Q: The target is the Stage 0 sporulation protein A homolog from Anoxynatronum. Its sequence is: MHREKILVADSSEVSRKKVCDMLNRQGYWTFQATDGAHTLRVARKLKPDLVIIDAGIWGMSAAELGRIIETDNLSTVLYLASQVTPEFLDMIQKRHVYAYLTKPLQSRQMGQILDFAMVNARKIASLTDKVTRLERSLEGRKTVDRAKGLLMDQKQLTEQEAYAYLRRKAMDNGITLEQAAEAIMQQLQPSGNSA

The starting nanobody is: QVQLQESGGGLVQAGGSLRLSCAASGSISDDYAMGWYRQAPGKEREFVAGILDDDITFYADSVKGRFTISRDNDTVYLQMNSLKPEDTAVYYCAANKLANFNPRGDADYWGQGTQVTVSS

Predicted complex (target, then binder):
């Protein structure tokens, strides 16, 4: 049985319950929302693995709802429609997962699309995490490089000596190298921004 | 330190009803889901139901439509209707941070358990 949590955002009670019943039979945990605001409220608390958004959802456009959910990193978005129009396809192209569901739903077809969406969602999350880690690492290196530059200029140290100075300061104070670099930059900067 | 205390278990005939309660000693933050697991003799512990608030509830397929979970602050209730002999088990209250919720996984806090026995 699947352990994934799926939020079904559909203003039609009949349609919403039918989708949830099909998902439950496939082993998913299901939750319901009846309009855009309700969807966001539940998604923020639950952080579901997937949100299925009916194209006719009340309260805001399905496009805007999907955008907010992705931008706020709440879930993966998968749209559901009765008709596939050019406008609907344009909306899908702006989402992380290039897939959709159509009514009437068929269990096998839905299961295949959900498996695809879940795999792609995990891949995107993994890549996003890697980018975030690399960005933090780069920012830390920039801070250390700036601190080394100040030490070399103001204390007449070689680069190797400046690095050793930073490492010693970090060790003596029980802090990271980046924190020591920040402290040195605050201490040695010529501008009077610090008190 | 949080401790969970279950009550309301007992013996009931098939088709009957029981209501379980679980009270937390101490405060549990708003981002904790509370719920129930059960363990029948010779079986693994399984998830029964969980709740964060009225909009976010979880039910195992085997109890959906028969059991209702509800919550009032740090107390969670499980109303069990149309009980079957297969529902016989020790029922454990549990609390998890919602971000780490996993129905098959460990809980941050566990109760001691209360016996529910359904006779045919």
């Amino acid at each position: 049985m699947h352990r994934e949590k799926i939020l079904v955002a559909d203003s039609s009670e009949v349609s919403r319950k039918k989708v949830c019943d099909m998902l439950n039979r496939q082993g998913y945990w299901t939750f319901q929302a009846t309009d855009g605001a309700h969807t966001l409220r539940v998604a923020r608390k639950l952080k579901p693995d997937l949100v299925i958004i009916d194209a006719g959802i009340w309260g805001m456009s399905a496009a805007e709802l999907g955008r907010i959910i992705e931008t706020d990193n709440l879930s993966t978005v998968l749209y559901l429609a009765s008709q596939v129009t050019p406008e609907f396809l344009d909306m899908i192209q702006k989402r992380h997962v290039y897939a959709y569901l159509t009514k009437p739903l068929q269990s096998r077809q839905m299961g295949q699309i959900l498996d695809f969406a879940m795999v792609n969602a995990r891949k995107i999350a993994s890549l996003t995490d890697k980018v975030t880690r690399l960005e933090r690492s780069l920012e830390g290196r920039k801070t250390v490089d700036r601190a080394k530059g100040l030490l070399m200029d103001q204390k007449q140290l070689t680069e190797q000596e400046a690095y050793a100075y930073l490492r010693r300061k970090a060790m003596d104070n029980g802090i990271t190298l980046e924190q020591a670099a920040e402290a040195i930059m605050q201490q040695l900067q010529p501008s009077g921004n610090s008190a | 330190q949080v401790q969970l205390q279950e009550s309301g278990g007992g013996l009931v005939q098939a088709g009957g009803s029981l209501r379980l309660s679980c009270a937390a000693s101490g405060s549990i933050s708003d981002d904790y889901a509370m719920g129930w697991y059960r363990q029948a003799p010779g079986k693994e512990r399984e998830f029964v139901a969980g709740i964060l608030d009225d909009d976010i509830t979880f039910y195992a397929d085997s109890v959906k439509g028969r059991f209702t979970i509800s919550r009032d602050n740090d107390t969670v209730y499980l109303q069990m209707n149309s009980l079957k002999p297969e529902d016989t088990a020790v029922y454990y209250c549990a609390a998890n941070k919602l971000a780490n919720f996993n129905p098959r996984g460990d809980a941050d806090y566990w109760g001691q358990g209360t016996q529910v026995t359904v006779s045919s």

A: All structures and binding effects here are computed, and it would take experiments to confirm them.

Q: Numbering each chain sequentially, what does I56M/P103T do to the nanobody?

A: Predicted binding is weaker, with no reliable pose. Originally, I56 in CDR2 nestles among the target's F31, V42, K45 and L46, while P103 in CDR3 rests against its W29. Flexible methionine and polar threonine may fit these greasy surfaces less snugly. The starting sequence remains the working design.

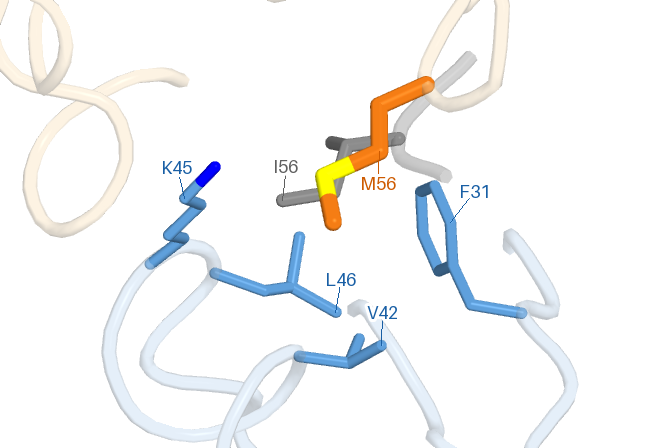
I56M near target F31, V42, K45 and L46, with the old side chain gray, the new one orange and target residues blue. Here and below, any dashes link polar atoms that lie close in one sampled model; the discussion ignores those that don't recur across predictions.

Q: What about F58S/R104Q?

A: It ranks worse and is dropped. CDR2's F58 lies against target K5 and F31, and CDR3's R104 hydrogen-bonds to the backbone of target M1. The variant's position is uncertain, but serine cannot cover what a ring does, and glutamine has less reach than arginine.

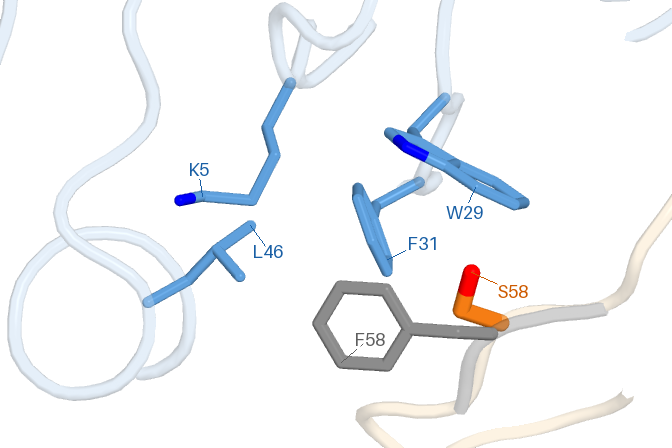
F58S overlaid on the earlier pose, with target K5, W29, F31 and L46.

Q: How does L52A/N102Y fare?

A: The pair is predicted to destabilize the complex and is set aside. L52 in CDR2 leans on target K45, which alanine may be too short to reach. N102 in CDR3 has no consistent partner, and without a dependable pose the tyrosine's role is unknown.

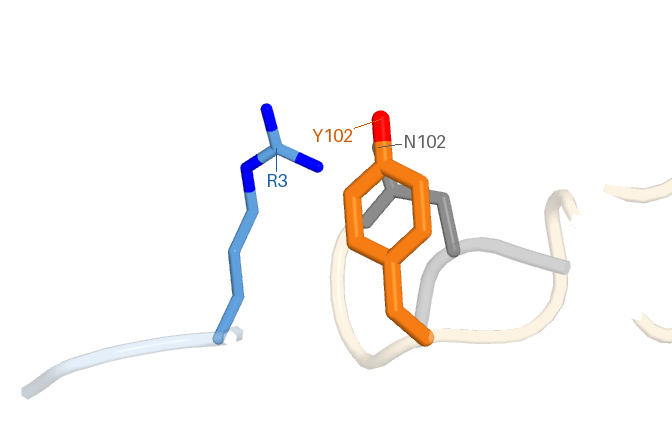
N102Y placed on the earlier pose, near target R3.

Q: And D55E/F58G?

A: Predicted binding weakens, so neither mutation stays. CDR2's D55 forms a salt bridge with target R41, and glutamate keeps that charge on a longer arm. Glycine removes the ring at 58 entirely, a plausible reason why no clear pose emerges.

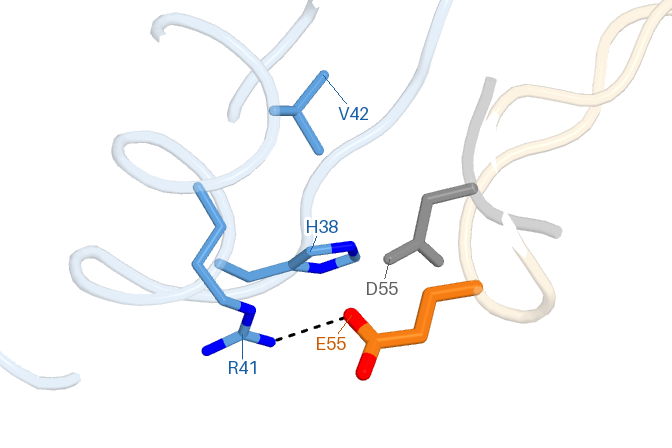
D55E beside target H38, R41 and V42.

Q: What follows from Y59H/L98Y?

A: This ranks worse, leaving the working design unchanged. Y59 in CDR2 only grazes target W29, and L98 in CDR3 brushes K45 and L46. The variant cannot be placed reliably, and such light contacts do little to explain why.

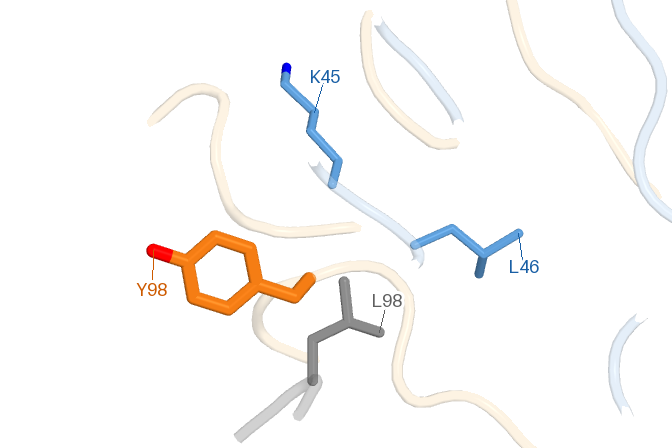
L98Y beside target K45 and L46.

Q: What does L98W/R104Y do?

A: It is predicted to diminish binding and is discarded. Two large rings replace the leucine near target K45 and L46 and the arginine bonded to M1. Crowding or loss of that hydrogen bond could matter, though the pose is too uncertain to tell.

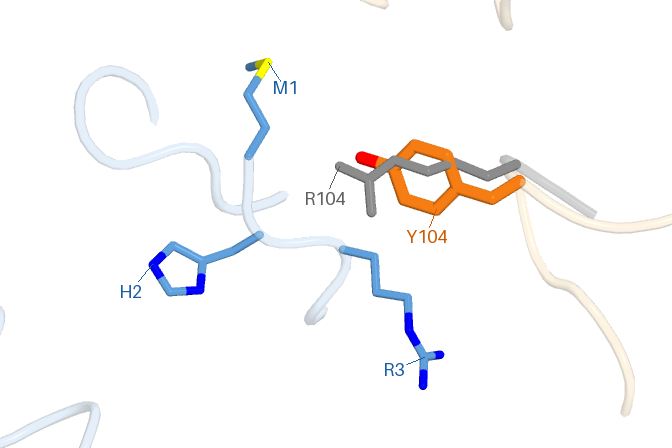
R104Y overlaid on the earlier pose, with target M1, H2 and R3.

Q: How about I56M/Y59N?

A: The design ranks worse, so the starting sequence stands. Asparagine replaces a ring at the edge of target W29, and methionine again replaces the well-seated I56. Both I56M variants lack a convincing pose, which casts suspicion on methionine without isolating it.

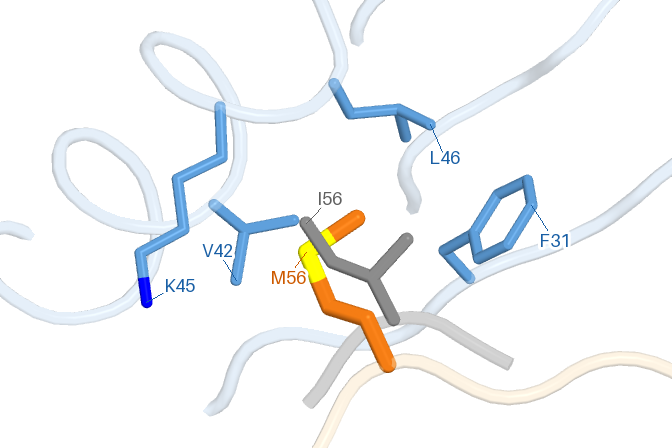
I56M placed on the earlier pose, among target F31, V42, K45 and L46.

Q: What happens with S29F/F58L?

A: Predicted binding is weaker, and the pair is dropped. The nanobody's S29, in CDR1, has no regular contact to lose. Leucine keeps position 58 hydrophobic but lacks the flat face that meets target K5 and F31, which may be why the pose becomes unreliable.

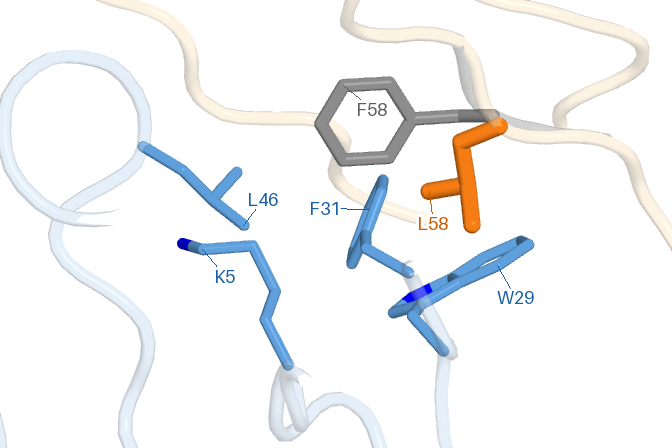
F58L overlaid on the earlier pose, with target K5, W29, F31 and L46.

Q: And T57A/L98M?

A: This ranks worse and is not kept. CDR2's T57 only skims target F31, as L98 does K45 and L46. No trustworthy pose results, and the old contacts offer no clear cause.

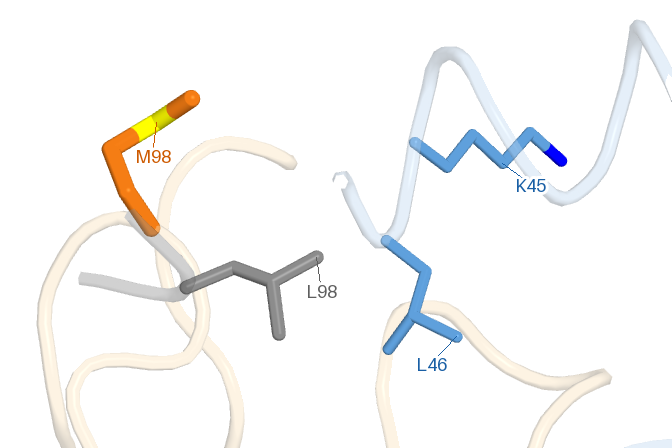
L98M placed on the earlier pose, near target K45 and L46.

Q: What does L98V/N100E do?

A: Predicted binding is much stronger, and this becomes the working design. V98 sits properly against target L46, which leucine only brushed. Position 100 in CDR3 has no lasting contact before or after. Compact valine may fit where larger side chains do not, but the mutations arrive together, so neither can take the credit.

Other contacts differ too. Nanobody D55 now engages target H38 and V42 instead of R41, and F58 and F101 both lie against target W29.

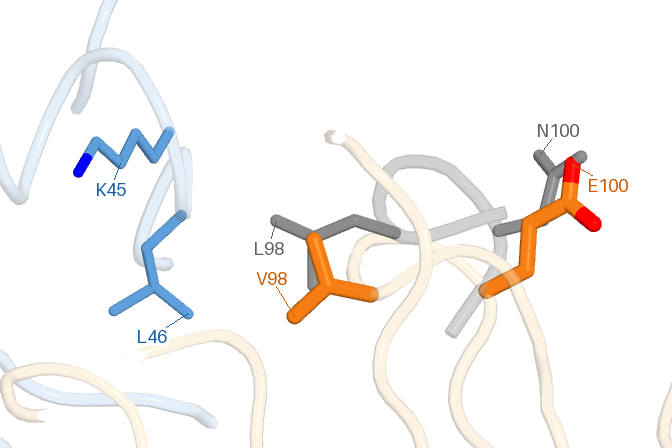
L98V/N100E, with target K45 and L46.

Q: From there, how does F58L/F101V fare?

A: It ranks far worse and is discarded, with no dependable pose. F58 spans target K5, W29 and F31, while CDR3's F101 also meets W29. Replacing both rings with smaller side chains probably strips packing from that tryptophan.

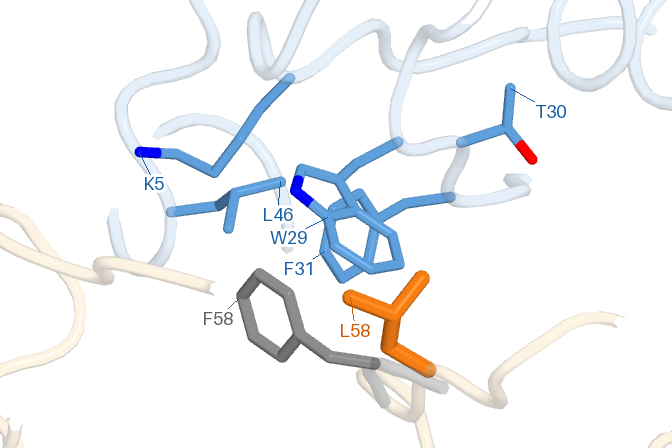
F58L beside target K5, W29, F31 and L46.

Q: What about I56M/Y59L?

A: Predicted binding is far weaker, so neither is kept. Y59 is still marginal to target W29, whereas I56 meets F31, V42, K45 and L46. Methionine again accompanies an unresolved pose, suggesting that this hollow needs isoleucine's branched shape.

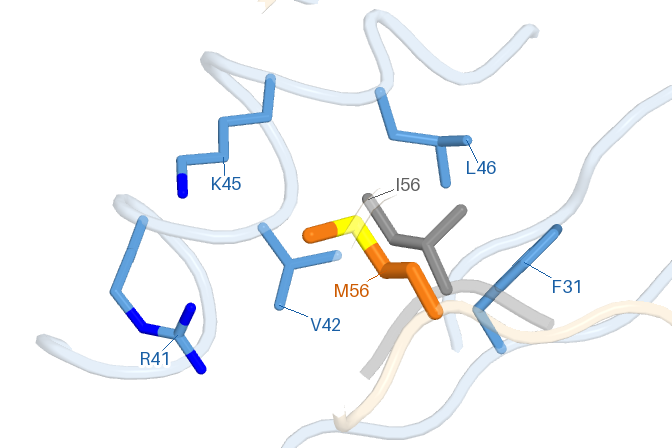
I56M among target F31, V42, K45 and L46.

Q: And D55R/I56W?

A: These are predicted to destabilize the complex greatly and are dropped. D55 hydrogen-bonds to target H38 and rests against H38 and V42. Arginine would bring positive charge near target R41, and tryptophan may overfill the space I56 occupies. Both are inferences, since the pose is uncertain.

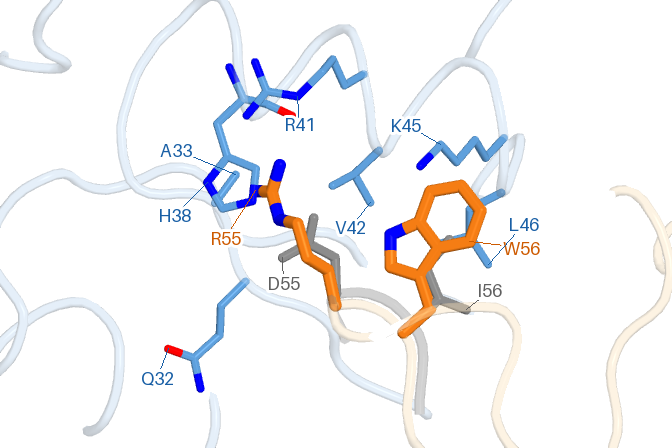
D55R/I56W overlaid on the earlier pose, with target H38, R41, V42, K45 and L46.

Q: What comes of T57I/Y59F?

A: The pair is predicted to boost binding and joins the working design. I57 only skims target F31 and F59 only grazes W29, just like their predecessors. Each mutation removes a hydroxyl beside an aromatic patch, which may suit it, but the contacts themselves do not explain the gain.

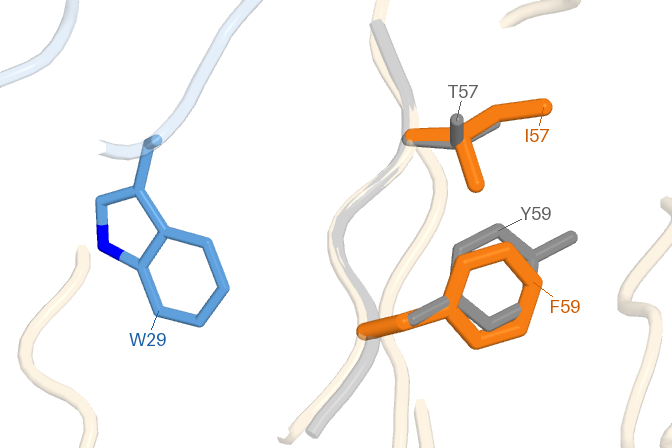
T57I/Y59F, with target W29.

Q: How does I56Y/R104F do?

A: It ranks far worse and is set aside, without a credible pose. By now R104 makes only glancing contact with target M1. The likelier cause is tyrosine's bulky ring in the space between target F31, V42, K45 and L46.

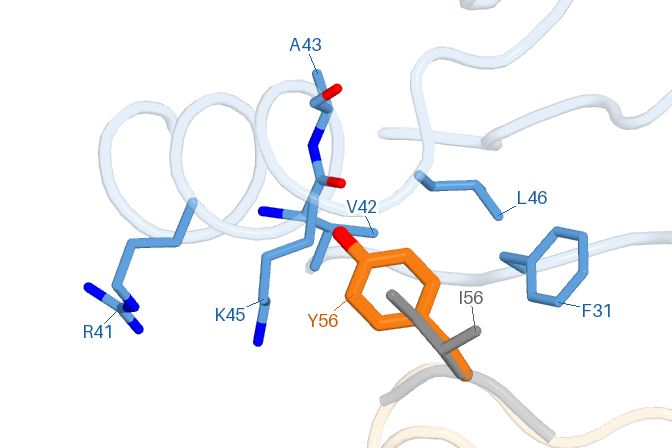
I56Y placed on the earlier pose, among target F31, V42, K45 and L46.

Q: What about D54E/F59I?

A: Predicted binding is stronger, and both mutations enter the working design. Position 54 in CDR2 has no stable target contact with either acid, and I59 grazes W29 as F59 did. The contacts leave the improvement unexplained, though a ring at 59 appears unnecessary.

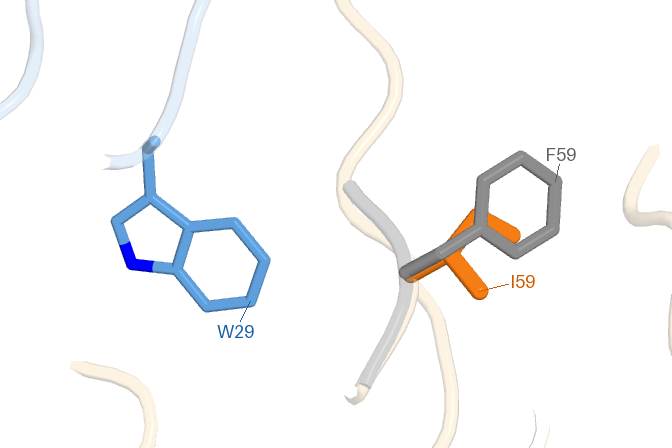
F59I beside target W29.

Q: And D55Y/I56L?

A: Predicted binding is much weaker, so the working design stays. Y55 still lies against target H38 but loses the hydrogen bond and the V42 contact. L56 keeps F31, V42 and L46 but loses K45, which nanobody V98 picks up. That trade apparently fails to compensate, and either mutation could be responsible.

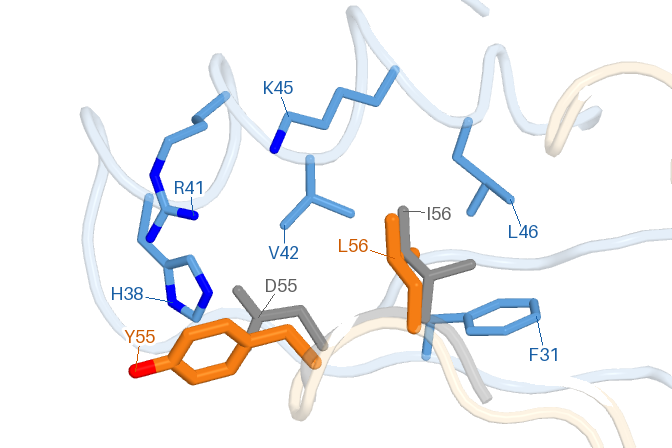
D55Y/I56L among target F31, H38, V42, K45 and L46.

Q: What does I56D/F58I do?

A: It ranks far worse and is discarded, with no reliable pose. Aspartate would bury a charge against target F31, V42 and L46, and isoleucine removes the ring spanning K5, W29 and F31. Both probably disrupt the hydrophobic center of the interface.

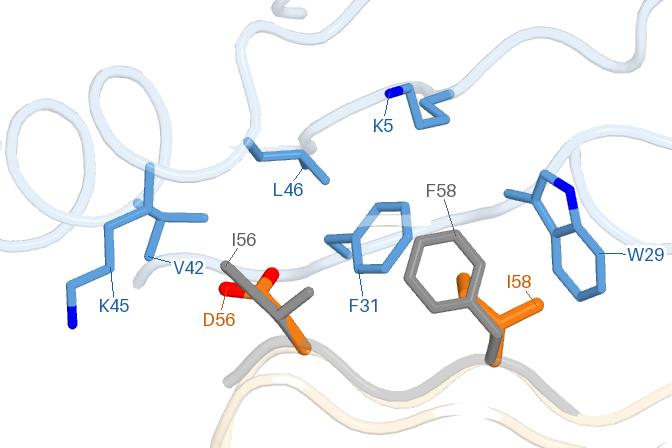
I56D/F58I overlaid on the earlier pose, with target K5, W29, F31, V42, K45 and L46.

Q: Which design is best overall?

A: The one carrying D54E/T57I/Y59I/L98V/N100E, which ranks far better than the start and has a confidently predicted interface. Its sequence is: QVQLQESGGGLVQAGGSLRLSCAASGSISDDYAMGWYRQAPGKEREFVAGILDEDIIFIADSVKGRFTISRDNDTVYLQMNSLKPEDTAVYYCAANKVAEFNPRGDADYWGQGTQVTVSS

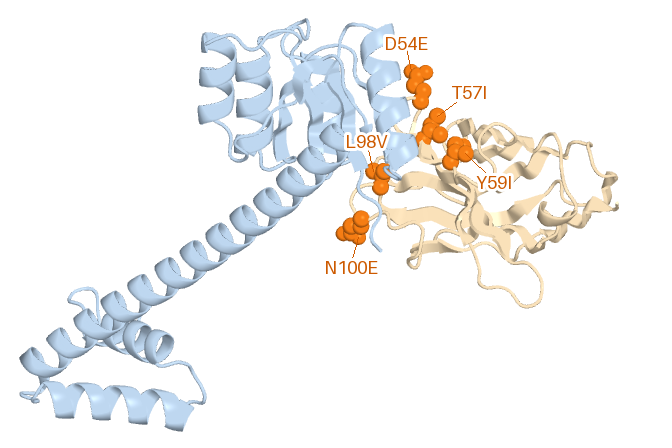
The final complex, with the target pale blue, the nanobody pale orange and side chains that differ from the start as orange spheres.

Q: What does this target want from a binder?

A: The predictions favor hydrophobic cover for the target's strand residues W29 and F31 and its helix residues V42 and L46. Branched I56 fits between strand and helix, aromatic F58 spans K5, W29 and F31, and framework F47 and CDR3's P103 also rest on W29.

Around that center, they favor acidic partners for the target's polar and basic residues: D53 pairs with K45, framework D61 pairs with R3, and D55 hydrogen-bonds to H38. Small or aliphatic side chains add packing, with L52 against target K45 and A99 against K47.

The gains come at the margins, with isoleucines at 57 and 59, valine at 98 and glutamates at 54 and 100. The predictions discourage replacing I56, removing the ring at 58, changing D55 or enlarging 98. Every round pairs two mutations, so these are recurring patterns and not isolated effects.